Client: A lone phenylalanine sits at the edge of an arginine-rich site on my target, a transcriptional regulator from Alphaproteobacteria.

The target sequence is: MADPLGFLIADISRLMRRRFDERARVLGVTRPQWRLMLALSRNEGANQGTLAELIDVEPITLCRMVDRLQESGLVERRADPADRRAWRIYLTDEARPLLDELRAVGADLFEIAMAGLNPAERDALSASLERVRDNLDQRTPSPQKAQANG

The starting minibinder, 72 residues long, is: GFDALKKALRKVEKLIDKDPKAAKKAKNDAEMLQDDMYKAGELTEEEYNYFYDILDWLSDGFGLEEAEEALQ

Structure prediction before any mutation:
Amino acid sequence: MADPLGFLIADISRLMRRRFDERARVLGVTRPQWRLMLALSRNEGANQGTLAELIDVEPITLCRMVDRLQESGLVERRADPADRRAWRIYLTDEARPLLDELRAVGADLFEIAMAGLNPAERDALSASLERVRDNLDQRTPSPQKAQANG
Amino acid sequence: GFDALKKALRKVEKLIDKDPKAAKKAKNDAEMLQDDMYKAGELTEEEYNYFYDILDWLSDGFGLEEAEEALQ
């Protein structure tokens, strides 16, 4: 059974995803779609294998997600010049305005979540959460890794 | 339909402690089924939210019973 604080952290994470999903659906985008689009925005030209790892889905599932976005005109596949069996995935020009709206949704939801916290409270919360994250990630001298949302 | 999605969620719960790789695939399958159903108009907004909340709870390591209680 999870500690009450651990349960709260999990619930907050879920609520953030749900609120983002609700706003994204108004824009015509479902969770698989915006997860892939956001990953691509930071990794344009990545091959499908890398994208599947980034959003933690099976390669066959990633392929289906790319197919659907391509059918909607939001991404395109280009042959990988270094590996003829691989595709590199790119956002289309049509996807750019939608991606901007998705990022604005994220920024707005962050401000809603922080409402009522003064700057000192926000700083204290951030420092505490970073310490908790660092404690969980301590087992290696390498730089800390951020887990993909979700 | 709706029963198919519930069955998909039970498969995720059954596998998550036994076979994490199979559980990941089952989770991906449930997500895609839900997405297909939503796009086809077979899920209301409330049902879409409910099933994703359940799936998120399962992914965070909670059981299906705990997830359903938390969402009531």

How do they meet?

Consultant: The binder's second and third helices lie across the site, setting acidic side chains against the target's arginines, while a binder loop reaches that phenylalanine, Phe7. All the structures and binding effects here come from computation, not measurement.

Client: What does Lys25His do in the binder's second helix?

Consultant: It ranks worse than the start. Lysine only grazes target Glu58, whereas histidine packs against it. However, Glu58 loses its salt bridge to binder Lys24 and its backbone hydrogen bond to binder Asn28, which probably outweighs the new packing.

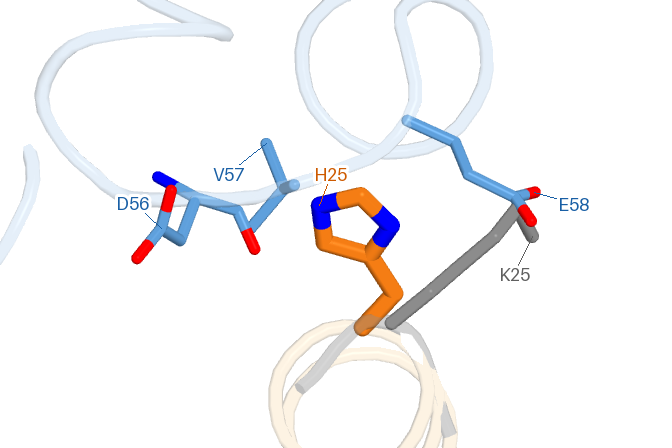
Lys25His near target Asp56, Val57 and Glu58, with the old binder overlaid on the new pose, the old side chain gray, the new orange and target residues blue. Each close-up shows one of several predicted models, with close polar atoms joined by dashes; the text counts only contacts that most of the models share.

Client: And Glu31Lys, further along that helix?

Consultant: It is predicted to bind far worse. The glutamate lies just within reach of target Arg35, so lysine may bring like charges together. The variant has no reliable pose to confirm that.

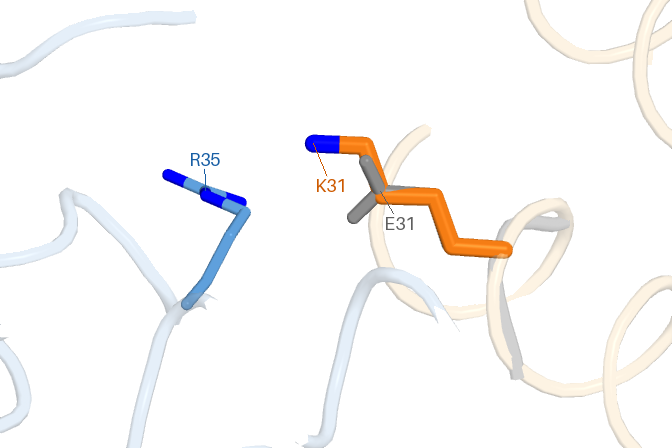
Glu31Lys beside target Arg35, with the variant overlaid on the earlier design's pose.

Client: What about Tyr48His in the third helix?

Consultant: That edit is expected to hurt. Tyrosine rests against target Arg25 and hydrogen-bonds to the backbone of target Arg31. Histidine may be too short to do both, though its placement is uncertain.

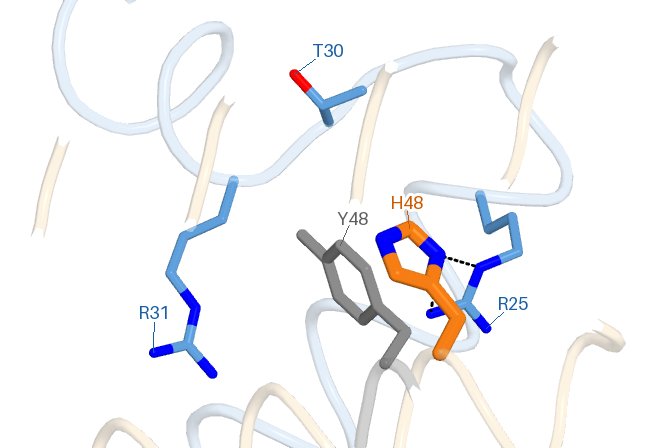
Tyr48His with target Arg25, Thr30 and Arg31.

Client: How does Phe62Tyr fare in the loop?

Consultant: The modelled interaction gets stronger, and this becomes the working design. Tyrosine keeps the aromatic contact with target Phe7, and binder Trp57 gains packing against target Ala10. The added hydroxyl shows no hydrogen bond to the target, so the benefit may come from a subtle change in fit.

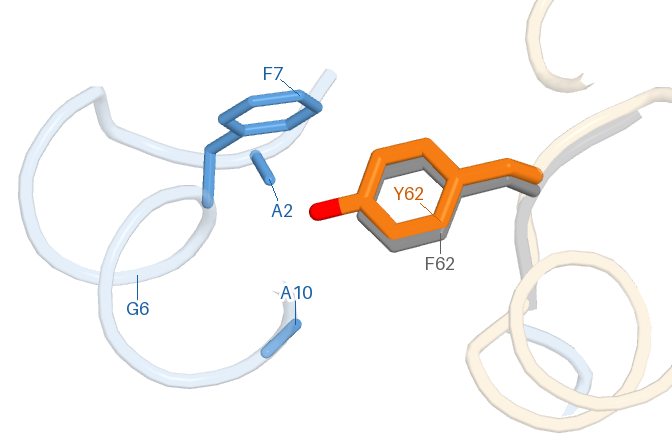
Phe62Tyr with target Ala2, Gly6, Phe7 and Ala10.

Client: From there, what does Tyr38Phe do in the second helix?

Consultant: It ranks worse. Either ring lies against target Arg25 and Thr30, but in the variant, binder Tyr48 loses the packing it has against target Asp21 in the working design. The hydroxyl may help seat this patch indirectly.

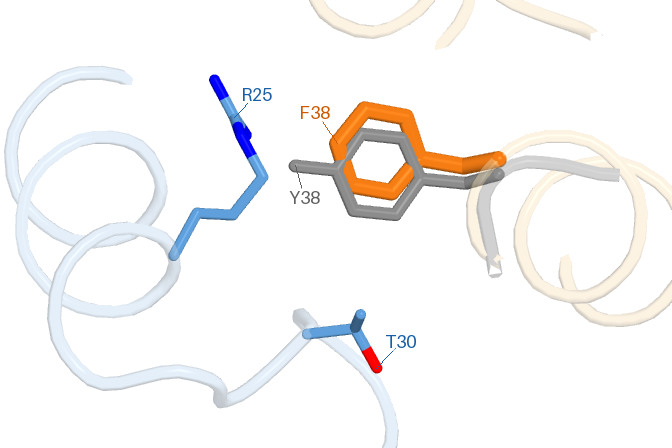
Tyr38Phe beside target Arg25 and Thr30.

Client: And Lys39Asp, next door?

Consultant: The modelled interaction gets much weaker. On charge alone that is surprising, since lysine sits near the like-charged target Arg68 and aspartate forms a salt bridge with it. But binder Tyr48 loses its packing against target Asp21 and its hydrogen bond to the Arg31 backbone. The local gain seems to come at the expense of a more valuable patch.

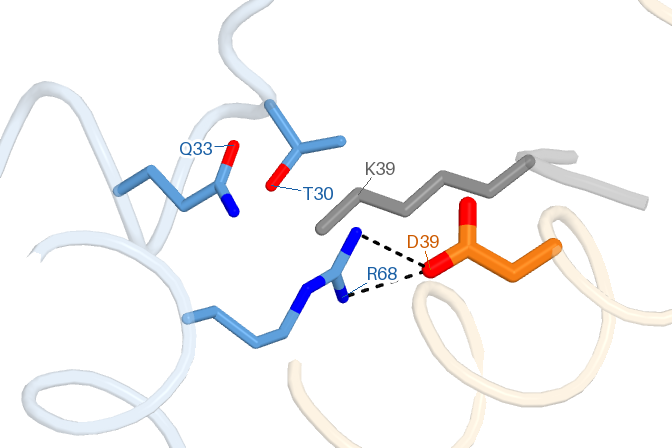
Lys39Asp with target Thr30, Gln33 and Arg68.

Client: What happens with Tyr48Ser in the third helix?

Consultant: It is predicted to bind worse. Tyrosine nestles among target Asp21, Arg25 and Thr30, hydrogen-bonding to Asp21 and the Arg31 backbone. Serine offers only a hydrogen bond to Arg25, and binder Glu45 trades its salt bridge with that arginine for packing. Together with histidine, this suggests that polarity cannot replace tyrosine's reach and bulk.

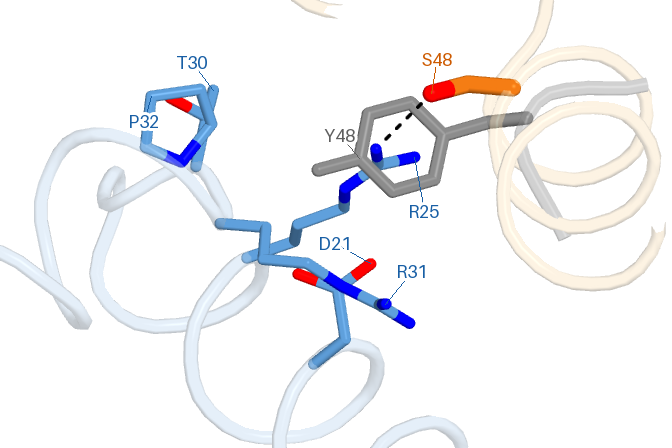
Tyr48Ser among target Asp21, Arg25, Thr30, Arg31 and Pro32.

Client: How about Asn28Ile in the second helix?

Consultant: That is expected to hurt badly. Asparagine fits against target Val57 and Thr61 while hydrogen-bonding to the Glu58 backbone. Isoleucine's branched, nonpolar side chain cannot make that bond. This is a plausible cause, although the variant cannot be placed with confidence.

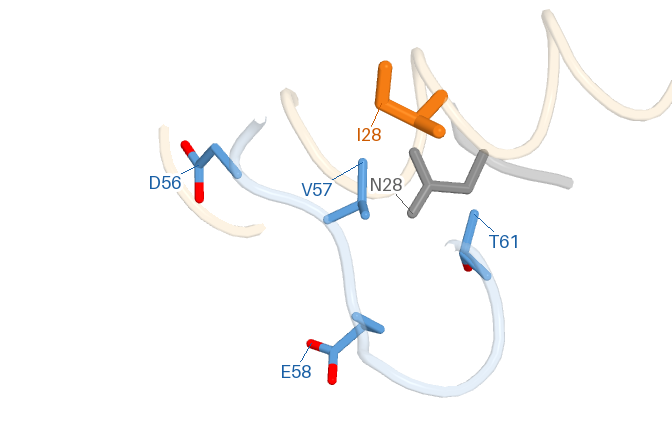
Asn28Ile with target Asp56, Val57, Glu58 and Thr61.

Client: What about Glu31Trp, a turn further on?

Consultant: It ranks far worse. Glutamate's marginal contact with target Arg35 looks dispensable, yet tryptophan, like lysine, leaves no trustworthy pose. Both remove a negative charge near an arginine, so the acid may matter more than its light contact suggests.

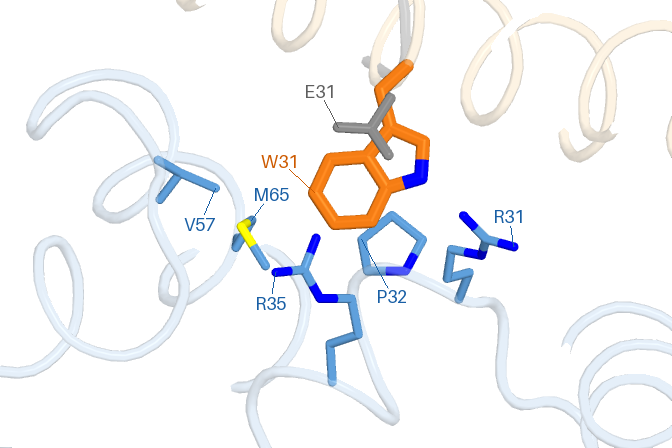
Glu31Trp with target Arg31, Pro32, Arg35, Val57 and Met65.

Client: And Glu45Arg in the third helix?

Consultant: Predicted binding is much worse. Glutamate forms a salt bridge with target Arg25, and reversing the charge probably turns attraction into repulsion. Where the new arginine settles is unresolved.

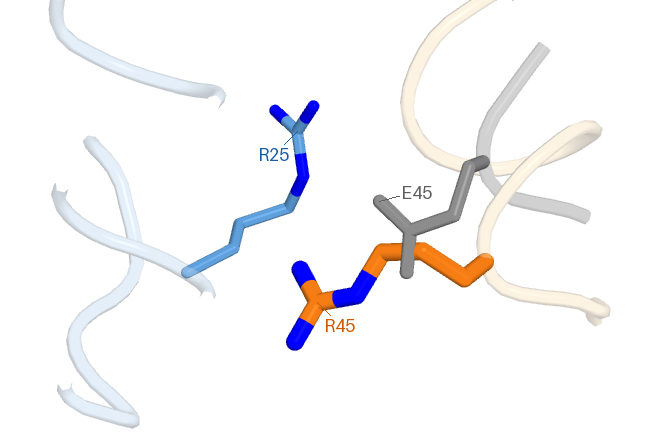
Glu45Arg beside target Arg25.

Client: What does Asp56Leu do, later in that binder helix?

Consultant: The modelled interaction weakens sharply. The binder's aspartate leans on target Arg14 and forms salt bridges with Arg17 and Arg31. Leucine has a similar branched shape but no charge, so it presumably leaves those arginines unpaired. No dependable pose emerges.

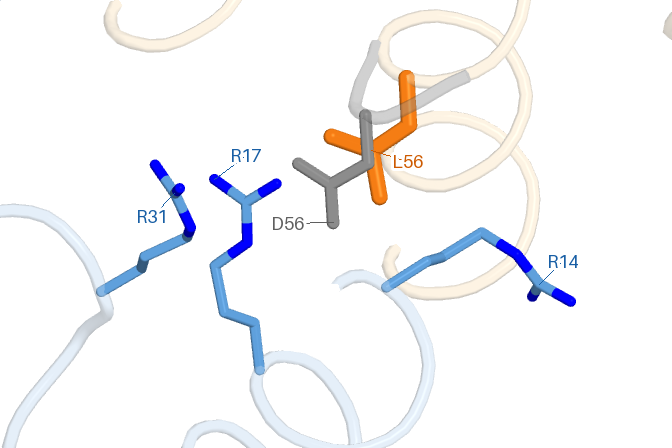
Binder Asp56Leu with target Arg14, Arg17 and Arg31.

Client: Back in the loop, how does Tyr62Leu compare?

Consultant: It ranks far worse than the working design. Tyrosine lies against target Phe7, while leucine finds no lasting contact. Binder Asp29 gains a salt bridge to target Arg64, and binder Lys39 no longer sits near target Arg68, but binder Tyr48 and Asp53 lose packing against target Asp21 and Arg14, respectively. Since phenylalanine and tyrosine both reach Phe7, an aromatic ring appears to matter.

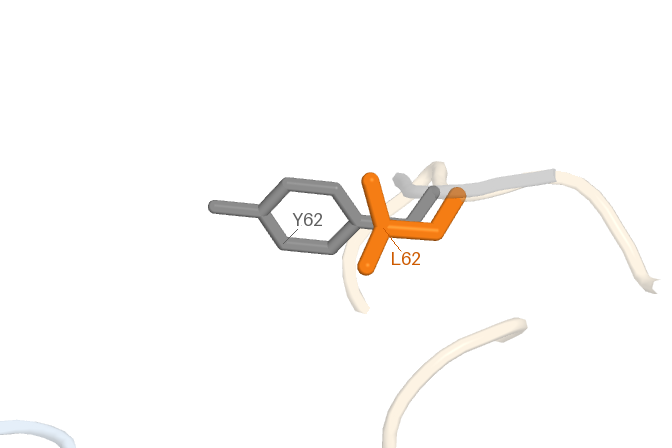
Tyr62Leu with the old binder overlaid on the new pose and no target residue near enough to draw.

Client: What about Asp36Gln in the second helix?

Consultant: It is expected to hurt a great deal. Aspartate pairs with target Arg68, and glutamine, though polar, cannot form a salt bridge. The lost charge is the likely cause, but the variant's pose is too uncertain to tell.

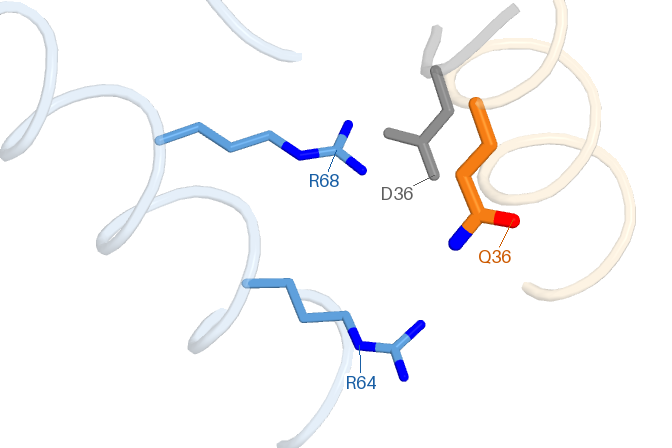
Asp36Gln near target Arg64 and Arg68.

Client: And Tyr50Arg in the third helix?

Consultant: It is predicted to bind far better, so it joins Phe62Tyr in the working design. Neither tyrosine nor arginine touches the target consistently here. Elsewhere, binder Glu31 gains packing against target Pro32, and binder Tyr62 against target Gly6. Binder Asp53 loses packing against target Arg14, as does binder Trp57 against target Phe7 and Ala10. The binder may settle differently, but these contacts do not explain so large a gain.

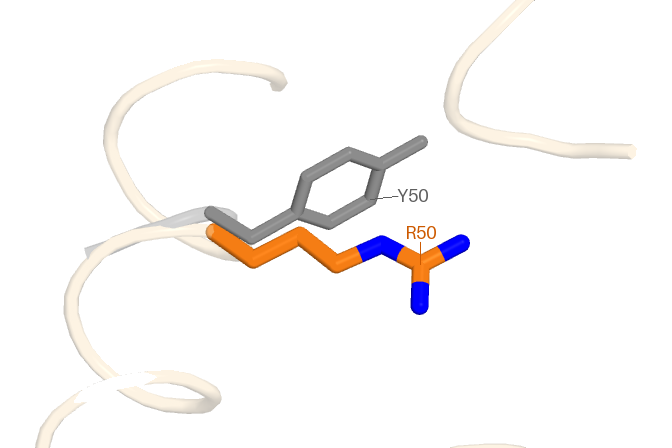
Tyr50Arg, with no target residue near enough to draw.

Client: How does Tyr38Phe in the second helix fare on this background?

Consultant: The modelled interaction gets much weaker. Phenylalanine again keeps tyrosine's packing against target Arg25 and Thr30, but this time binder Asp35 loses contact with target Pro32. Removing the hydroxyl disturbs a nearby contact on both backgrounds, which suggests a positioning role without accounting for the size of the drop.

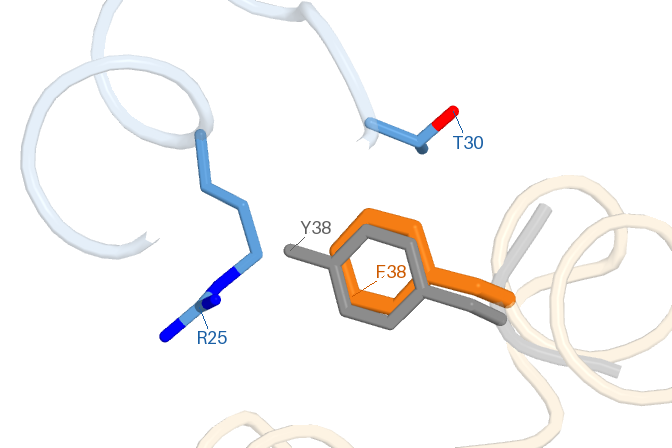
Tyr38Phe with target Arg25 and Thr30.

Client: What does Gln34Tyr do in the same helix?

Consultant: It ranks far worse. Glutamine has no persistent target contact, and the variant yields no reliable pose, so the contacts offer no explanation.

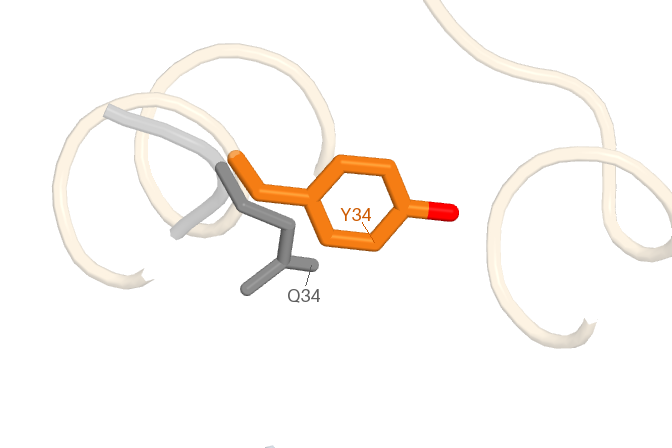
Gln34Tyr, with no target residue within drawing distance.

Client: Which design comes out best overall?

Consultant: Phe62Tyr+Tyr50Arg, which is predicted to bind far better than the start and has a confidently modelled interface.

Its sequence is: GFDALKKALRKVEKLIDKDPKAAKKAKNDAEMLQDDMYKAGELTEEEYNRFYDILDWLSDGYGLEEAEEALQ

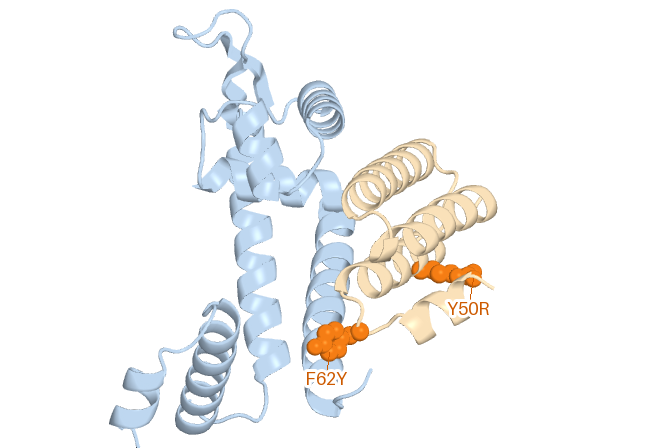
The whole final complex, with the target pale blue, the binder pale orange and the Phe62Tyr+Tyr50Arg side chains as orange spheres.

Client: So what does this target want from a binder?

Consultant: The predictions favor acids facing its arginines: binder Glu31 at target Arg35, Asp36 at Arg64 and Arg68, Glu45 at Arg25, and Asp56 at Arg17 and Arg31. They also favor binder Asn28 and Tyr48, which hydrogen-bond to the target backbone, Tyr38 with its hydroxyl, and an aromatic ring at binder position 62, preferably tyrosine, against target Phe7. Binder Arg50 is favored for unclear reasons. Binder Lys24, Asp35 and Asp53 add salt bridges, and Met32, Asn49, Tyr52 and Trp57 add packing, though no variant tests them.

The predictions argue against neutralizing or reversing the tested acids, shrinking the interface tyrosines, or putting histidine at binder position 25 or tyrosine at 34. Even a new salt bridge, as with Lys39Asp, can be a poor trade when packing and backbone hydrogen bonding are lost elsewhere.